# Side-chain swaps in a nanobody against ribosomal protein bS20

The bacterial small ribosomal subunit protein bS20 poses a problem of mixed chemistry. It is rich in lysine and arginine, yet the largely helical site considered here also exposes leucines and a tyrosine, so a binder has to accommodate charged, polar and oily groups in close quarters. All structures and binding effects described below come from computation, and none has been measured at the bench.

Target sequence: MAHHKSAIKRIRTEQKARSRNRYYKRRVKEAIKSVLSSQNKEEALENFKRTVSLLDKLVNKRIFHRNKAANRKAKLARYINSLEQ

Starting nanobody: QVQLVESGGGLVQAGGSLRLSCAASGFTDDNYDFAWFRRAPGKEREFVAAILSIFDVTFYTDSVKGRFTISRDHAKNTVSLQMNSLRPEDTAVYYCAARKEGFLNKDPEAYKYWGQGTRVTVSA

The predicted pose of the binder on its target:
Amino acid sequence: MAHHKSAIKRIRTEQKARSRNRYYKRRVKEAIKSVLSSQNKEEALENFKRTVSLLDKLVNKRIFHRNKAANRKAKLARYINSLEQ
Amino acid sequence: QVQLVESGGGLVQAGGSLRLSCAASGFTDDNYDFAWFRRAPGKEREFVAAILSIFDVTFYTDSVKGRFTISRDHAKNTVSLQMNSLRPEDTAVYYCAARKEGFLNKDPEAYKYWGQGTRVTVSA
């Protein structure tokens, strides 16, 4: 019986974690999309700042790996800088 | 020499599915954005979906969100459009197009390379 109750608690904790992770993954995806759908470099930089802030927050919460976040930030920054205007 | 060749069009009943494919060849690197456009009878080309080189990020026009999925196979150099829950208003010639990587652009004039088109007919 103890194993059954412990298993139920673990299932609920895992479901909450999966839901939280899906939410934040969606937020990251939408933030990156906002950068790439910008009409000009100024708008892209504003959206990039929000994306960086989100990625940093998620790294601090351990929802997102630090090296992956750094790679995404670096690639987005290079992308924006390579575009004129 | 860059070449885009579409395939997979045909006749399908409303509610059905089709998968379009775009074979891309002659590109010197992976730094290109790909898009699908369509032209319905008597209308101008309209943007359907794009997949950008950066992170393979995808975009869709509102009328196809949730029904169409654009994807890219880097090993086979193909871009695909999975079309589900098709409607008669999706009837059009579908074109694959490519441009040098950049911000999302929905203007057909921004795309340098074009395929010949593949016809999709959705019957009621």

Numbering runs sequentially along each chain and follows no antibody scheme. Every swap is made in the binder, and each mutant is built on and compared with the incumbent, the best design so far.

## G102A and F103L

Both swaps fall in CDR3. Gly102 makes a backbone hydrogen bond to target Tyr79, while Phe103 lies against target Leu36, Asn40, Lys41, Ala44 and Leu83. The mutant's predicted affinity for the target decreases sharply.

No reliable bound arrangement emerges. A methyl group may crowd the glycine's place in the loop, but this pairing cannot separate that effect from the loss of the ring.

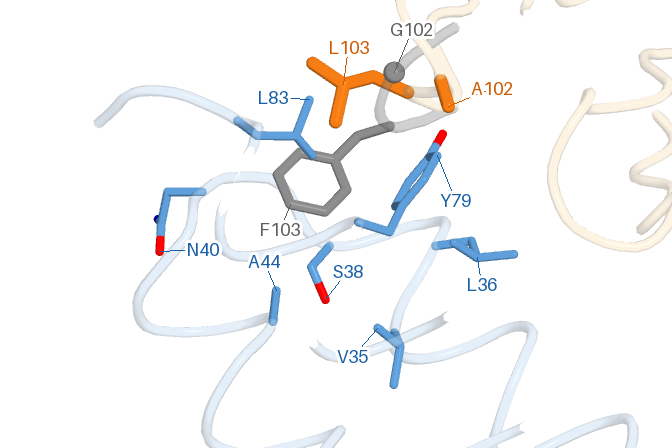
F103L and G102A laid onto the incumbent's pose, with old side chains in gray, new ones in orange and target residues, including Leu36, Tyr79 and Leu83, in blue. In every panel, a dashed line is a polar contact in that particular model; the discussion ignores those that don't recur across predictions.

## I54N and F103E

Ile54 in CDR2 touches target Leu36, Lys75, Leu76 and Tyr79, and Phe103 in CDR3 spans target Leu36 and Leu83. In a word, the prediction is worse, and by a wide margin.

The nanobody cannot be placed with confidence. An amide and a carboxylate replace two oily side chains, and stripping water from them is probably costly.

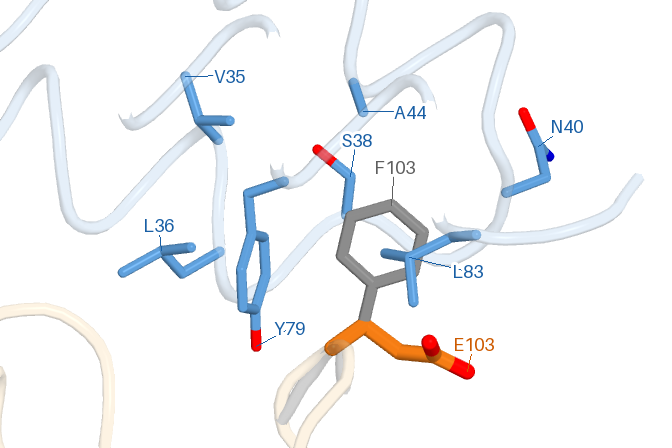
F103E laid onto the incumbent's pose near target Leu36, Ala44 and Leu83.

## I54V, F59Y and F103D

Ile54 and Phe103 both contact target Leu36, as does Phe59 of CDR2, which also meets target Lys33 and Ser37. Note on this mutant: computed binding goes far down.

There is no dependable pose to inspect. The two CDR2 swaps are fairly conservative, so a charge beside the target's leucines is a plausible liability, though it is not tested alone.

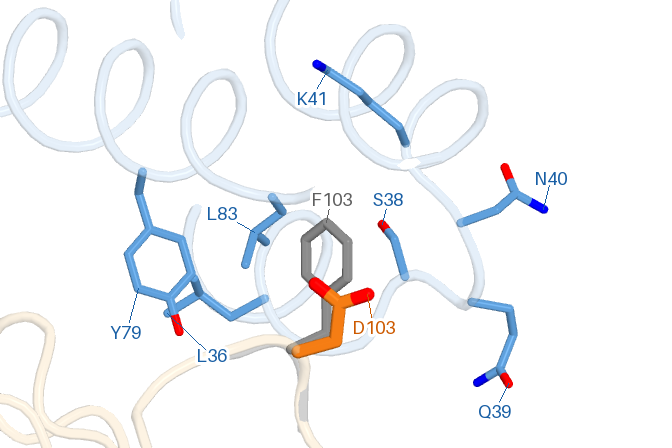
F103D superimposed on the incumbent's pose among target Leu36, Asn40 and Leu83.

## I54V, V57I and G102V

In CDR2, Ile54 reaches target Leu76 and Tyr79, and Val57 rests on target Lys33 and Leu36. Gly102 supplies its hydrogen bond from CDR3. In this mutant, modelled target binding is greatly diminished.

The complex does not settle into a clear geometry. Branched valine may be unable to fit where glycine does, although the altered shapes in CDR2 could contribute.

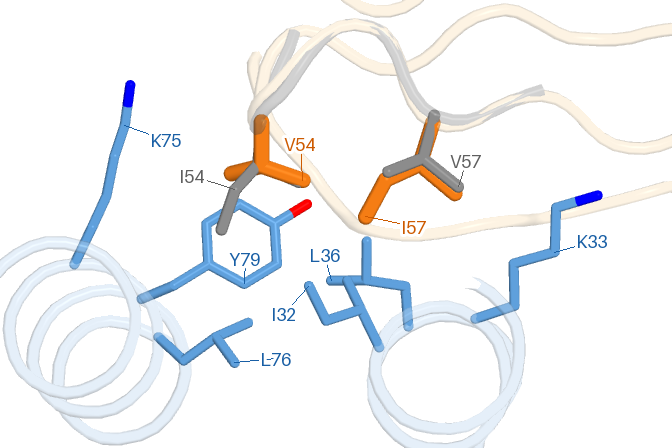
V57I and I54V overlaid on the incumbent's pose with target Lys33, Leu36, Leu76 and Tyr79.

## F59D and L104P

Phe59 covers target Lys33, Leu36 and Ser37. Leu104 in CDR3 touches that same serine and forms a main-chain hydrogen bond with the backbone of target Leu36. When these swaps enter the incumbent, predicted binding declines steeply.

No trustworthy contacts can be assigned. Proline lacks an amide hydrogen and restricts the backbone, so it could disrupt that bond, but its effect is mixed with that of the aspartate.

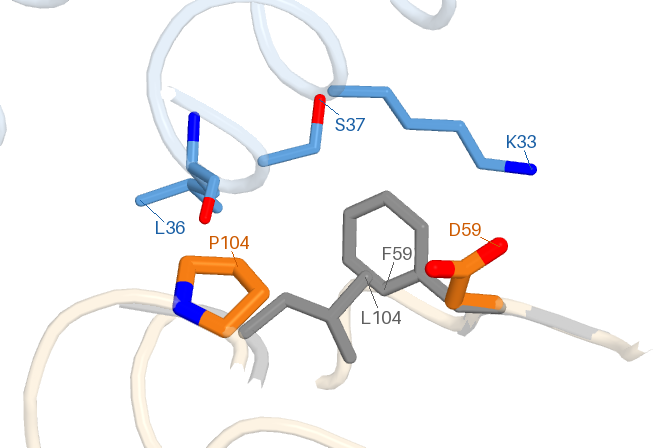
F59D and L104P laid onto the incumbent's pose beside target Lys33, Leu36 and Ser37.

## E101Q

Glu101 in CDR3 leans on the ring of target Tyr79. Incorporating E101Q is predicted to boost affinity, and this mutant becomes the incumbent.

Gln101 keeps the same partner, so the contacts alone do not explain the gain. A neutral amide of similar size is probably easier to shield from water against an aromatic ring than a carboxylate is.

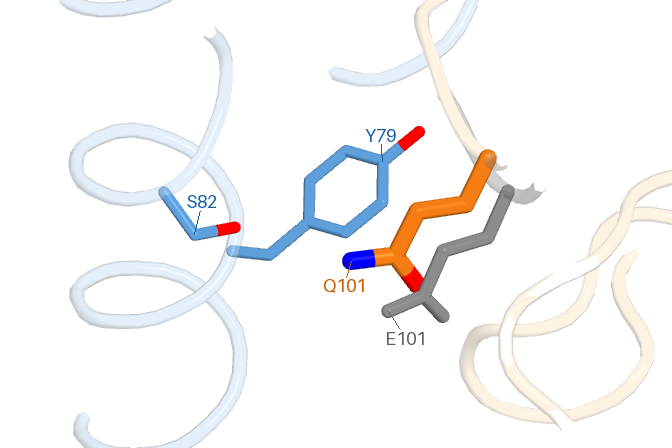
E101Q next to target Tyr79 and Ser82.

## V57T and Q101Y

Val57 sits against target Lys33 and Leu36, and the newly installed Gln101 against target Tyr79. This mutant's computed affinity increases, and both swaps are carried forward.

Thr57 preserves valine's branched shape and its contacts. Tyr101 retains target Tyr79 and extends to Ser82. The broader aromatic surface is a reasonable explanation, although the threonine hydroxyl may help too.

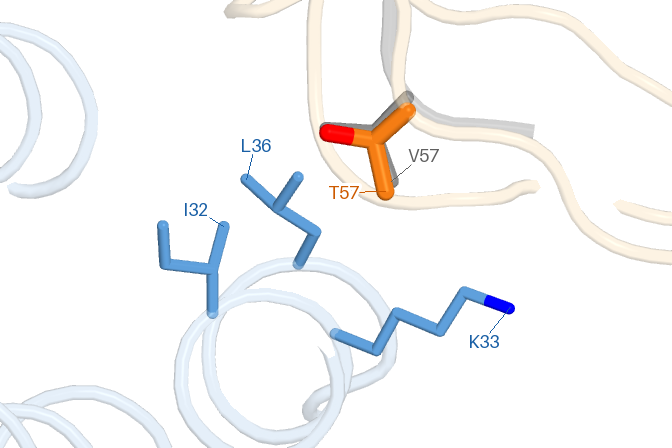
V57T beside target Ile32, Lys33 and Leu36.

## D33L and F103L

The binder's Asp33, in CDR1, has no lasting contact with the target. Phe103 now nestles among target Leu36, Ser38, Asn40, Ala44 and Leu83. Summed up in a word, the prediction is better, and the incumbent takes both swaps.

Leu103 meets the same residues, so this patch does not require a ring, and binder Leu33 still has no steady partner. Contacts leave the gain unexplained, and either swap could be responsible. In hindsight, G102A looks the likelier cause of the loss when it accompanied F103L, though the background has since changed.

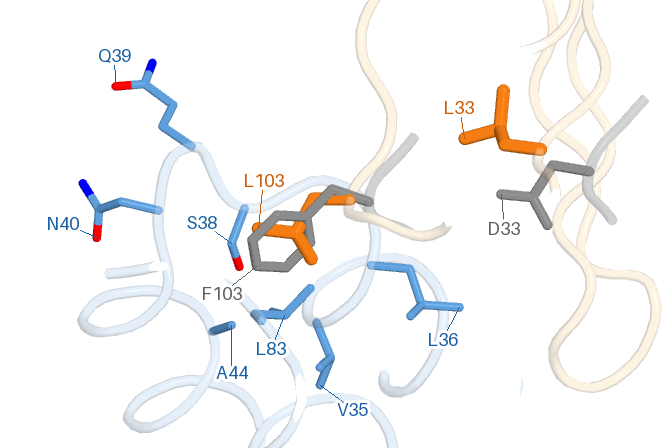
F103L and D33L, shown with target Leu36, Ser38, Asn40, Ala44 and Leu83.

## L52H and L103I

Leu52 in CDR2 touches target Leu36, and Leu103 occupies the patch bounded by target Leu36, Ala44 and Leu83. Note on this pair: predicted binding goes down a long way.

His52 adds a contact with target Tyr79. Ile103 picks up target Gln39 but lets go of Leu36 and Ala44. Elsewhere, binder Ile54 loses target Leu76, and Tyr101 loses a hydrogen bond to target Ser82. Branching nearer the backbone may keep isoleucine from filling the patch, while the polar histidine may disturb its neighbours.

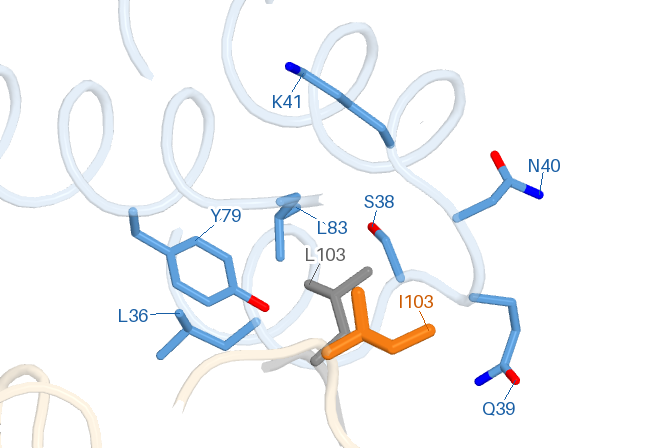
L103I among target Leu36, Ser38, Gln39, Asn40 and Leu83.

## I54R, F59V and L104F

All three old residues engage target Leu36. Ile54 also reaches target Lys75, Leu76 and Tyr79, while Phe59 and Leu104 share target Ser37. For this mutant, expected binding is severely diminished.

Its placement on the target is uncertain. A bulky guanidinium group or a rigid ring at position 104 might fit poorly, but no single swap can be blamed.

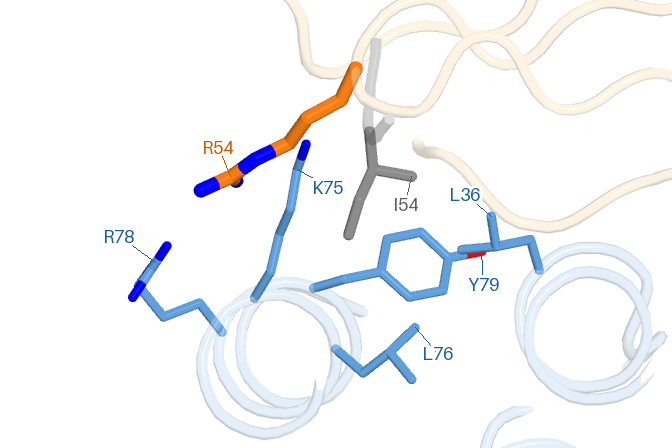
I54R near target Leu36, Lys75, Arg78 and Tyr79.

## L52V, I54K and F59D

These CDR2 residues surround target Leu36, with Ile54 also on target Lys75, Leu76 and Tyr79, and Phe59 on target Lys33 and Ser37. When the three swaps are introduced, modelled binding improves, and all pass into the new incumbent.

Val52 touches target Leu36 and Tyr79, Lys54 keeps only target Lys75, and Asp59 just grazes target Lys33. Binder Phe55 leaves target Arg72 and gains Leu36 and Tyr79. Binder Arg99 forms a salt bridge with target Glu84, although Tyr101 gives up its hydrogen bond to target Ser82.

The interface appears to repack, with Phe55 taking over surface that Ile54 covered. The benefit belongs to the set, and it suggests that F59D was the lesser problem when paired with L104P.

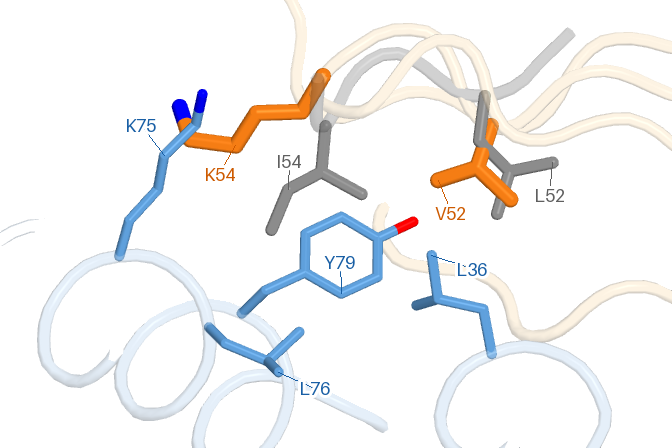
I54K and L52V with target Leu36, Lys75, Leu76 and Tyr79.

## T57R and G102K

Thr57 lies on target Lys33 and Leu36, and the Gly102 backbone still bonds to target Tyr79. Incorporating these swaps is expected to reduce affinity drastically.

No convincing complex results. Two long cations may be crowded or repelled by this basic target, and the loss fits the earlier poor showing of mutants lacking Gly102.

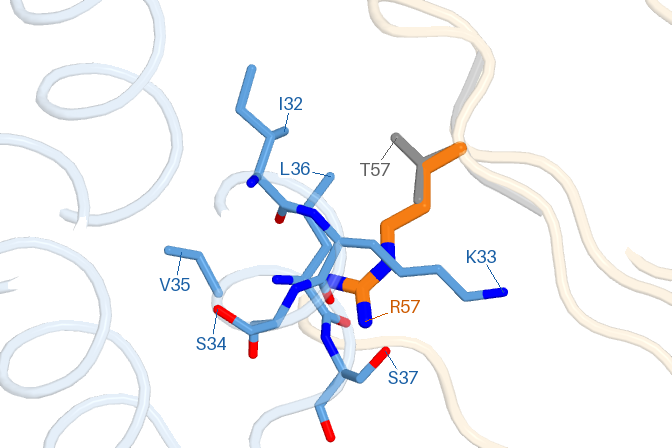
T57R overlaid on the incumbent's pose near target Lys33, Leu36 and Ser37.

## Y101D and G102L

Tyr101 now contacts target Tyr79, Ser82 and Leu83, next to the hydrogen bond made by Gly102. The mutant's predicted affinity decreases heavily.

The pose is too uncertain to interpret. Aspartate presumably sacrifices the ring's packing, and leucine adds bulk where there may be no room. Either could account for the result.

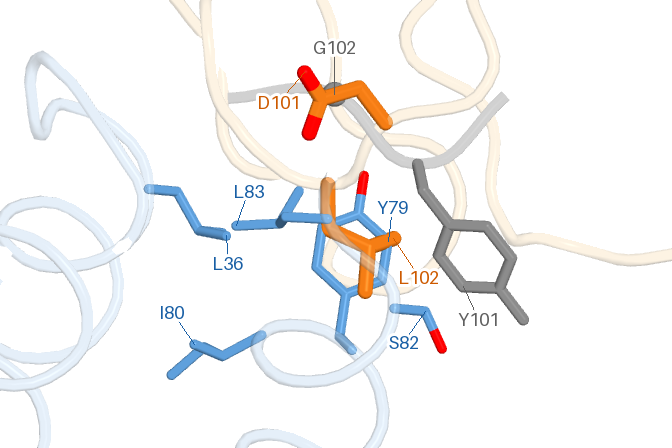
Y101D and G102L laid onto the incumbent's pose against target Tyr79, Ser82 and Leu83.

## V52L and Y101Q

Both swaps restore earlier residues. Val52 touches target Leu36 and Tyr79, and Tyr101 covers target Tyr79, Ser82 and Leu83. The one-word summary of the prediction is worse, and the drop is large.

Leu52 keeps valine's partners, but Gln101 only brushes target Tyr79 and Ser82. Binder Arg99 loses its salt bridge, and Phe55 loses target Ile32. In return, Lys54 gains a backbone hydrogen bond to target Lys75 and contact with Tyr79, and Asp59 settles against target Lys33. These gains seem not to offset weaker CDR3 packing, though the larger residue at position 52 may share responsibility.

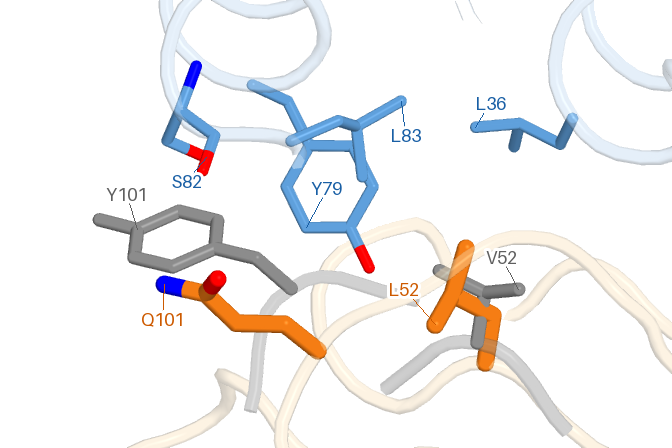
Y101Q and V52L with target Leu36, Tyr79, Ser82 and Leu83.

## N31M and L104N

Asn31 in CDR1 makes glancing contact with target Tyr79. Leu104 rests on target Leu36 and Ser37 and holds its main-chain bond to the former. Note on these swaps: modelled binding goes down markedly.

No well-defined binding mode appears. Asparagine can in principle make the same backbone bond, so leucine's side chain may matter in its own right, unless the methionine is the cause.

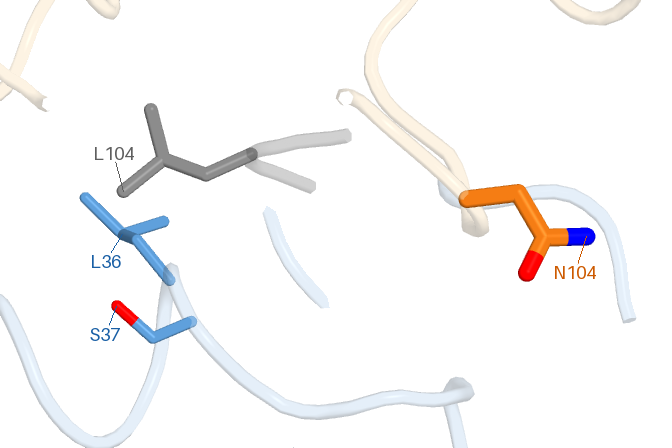
L104N superimposed on the incumbent's pose beside target Leu36 and Ser37.

## F55L

Phe55 in CDR2 is surrounded by target Ile32, Leu36, Lys75, Leu76 and Tyr79. In mutant F55L, computed target binding is strongly diminished.

The nanobody no longer has a reliable position, and here a single swap is responsible. Leucine is also hydrophobic, so the size and flat face of the ring are probably what allow it to bridge these helices.

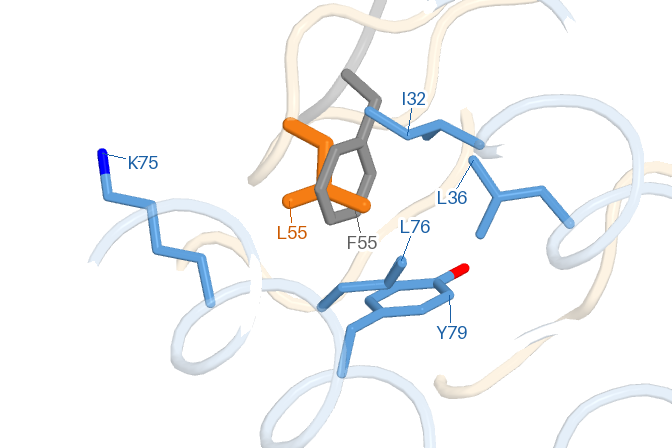
F55L among target Ile32, Leu36, Lys75, Leu76 and Tyr79.

## K54Q and T57D

Lys54 lies along target Lys75, and Thr57 against target Lys33 and Leu36. With both swaps in the incumbent, predicted binding declines greatly.

The new contacts cannot be established. Making the binder more negative might seem to suit a basic target, but aspartate may be poorly tolerated against target Leu36, and glutamine may not reproduce lysine's packing.

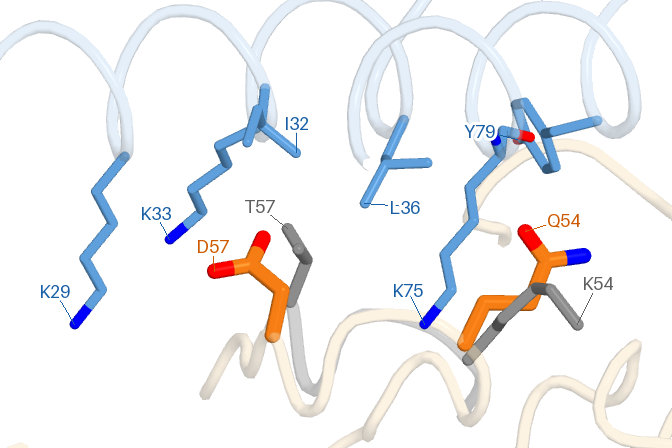
T57D and K54Q near target Lys33, Leu36 and Lys75.

## The final design and what bS20 asks of a binder

The best design overall is the incumbent established by L52V, I54K and F59D. Relative to the start it carries D33L, L52V, I54K, V57T, F59D, E101Y and F103L. Its predicted binding is far better, and its interface is modelled with confidence.

Final sequence: QVQLVESGGGLVQAGGSLRLSCAASGFTDDNYLFAWFRRAPGKEREFVAAIVSKFDTTDYTDSVKGRFTISRDHAKNTVSLQMNSLRPEDTAVYYCAARKYGLLNKDPEAYKYWGQGTRVTVSA

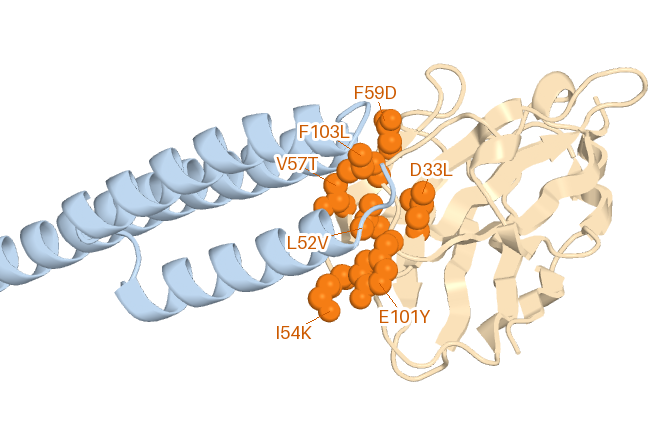
The whole final complex, with the target in pale blue, the binder in pale orange and side chains that differ from the start as orange spheres.

The predictions favor a binder that covers target Leu36 and Tyr79 from both CDR2 and CDR3. In CDR2, the aromatic ring of Phe55 has the most direct support. Compact Val52 and neutral Thr57 accompany it, and the Thr58 backbone bonds to target Lys33. Positions 54 and 59 can carry charge, at least as lysine and aspartate alongside Val52.

In CDR3, the predictions favor tyrosine at 101 over glutamine or an acid, glycine at 102, and leucine at 103 reaching target Leu36, Ala44 and Leu83. Leu104 provides both packing and a backbone hydrogen bond, and Arg99 pairs with target Glu84.

They disfavor replacing the ring at binder position 55 with leucine. With less certainty, because these swaps come in combinations, they also disfavor any side chain at 102, acids or isoleucine at 103, charge at 57 and replacement of Leu104. Local shape and backbone hydrogen bonds appear to be better guides than the target's overall positive charge.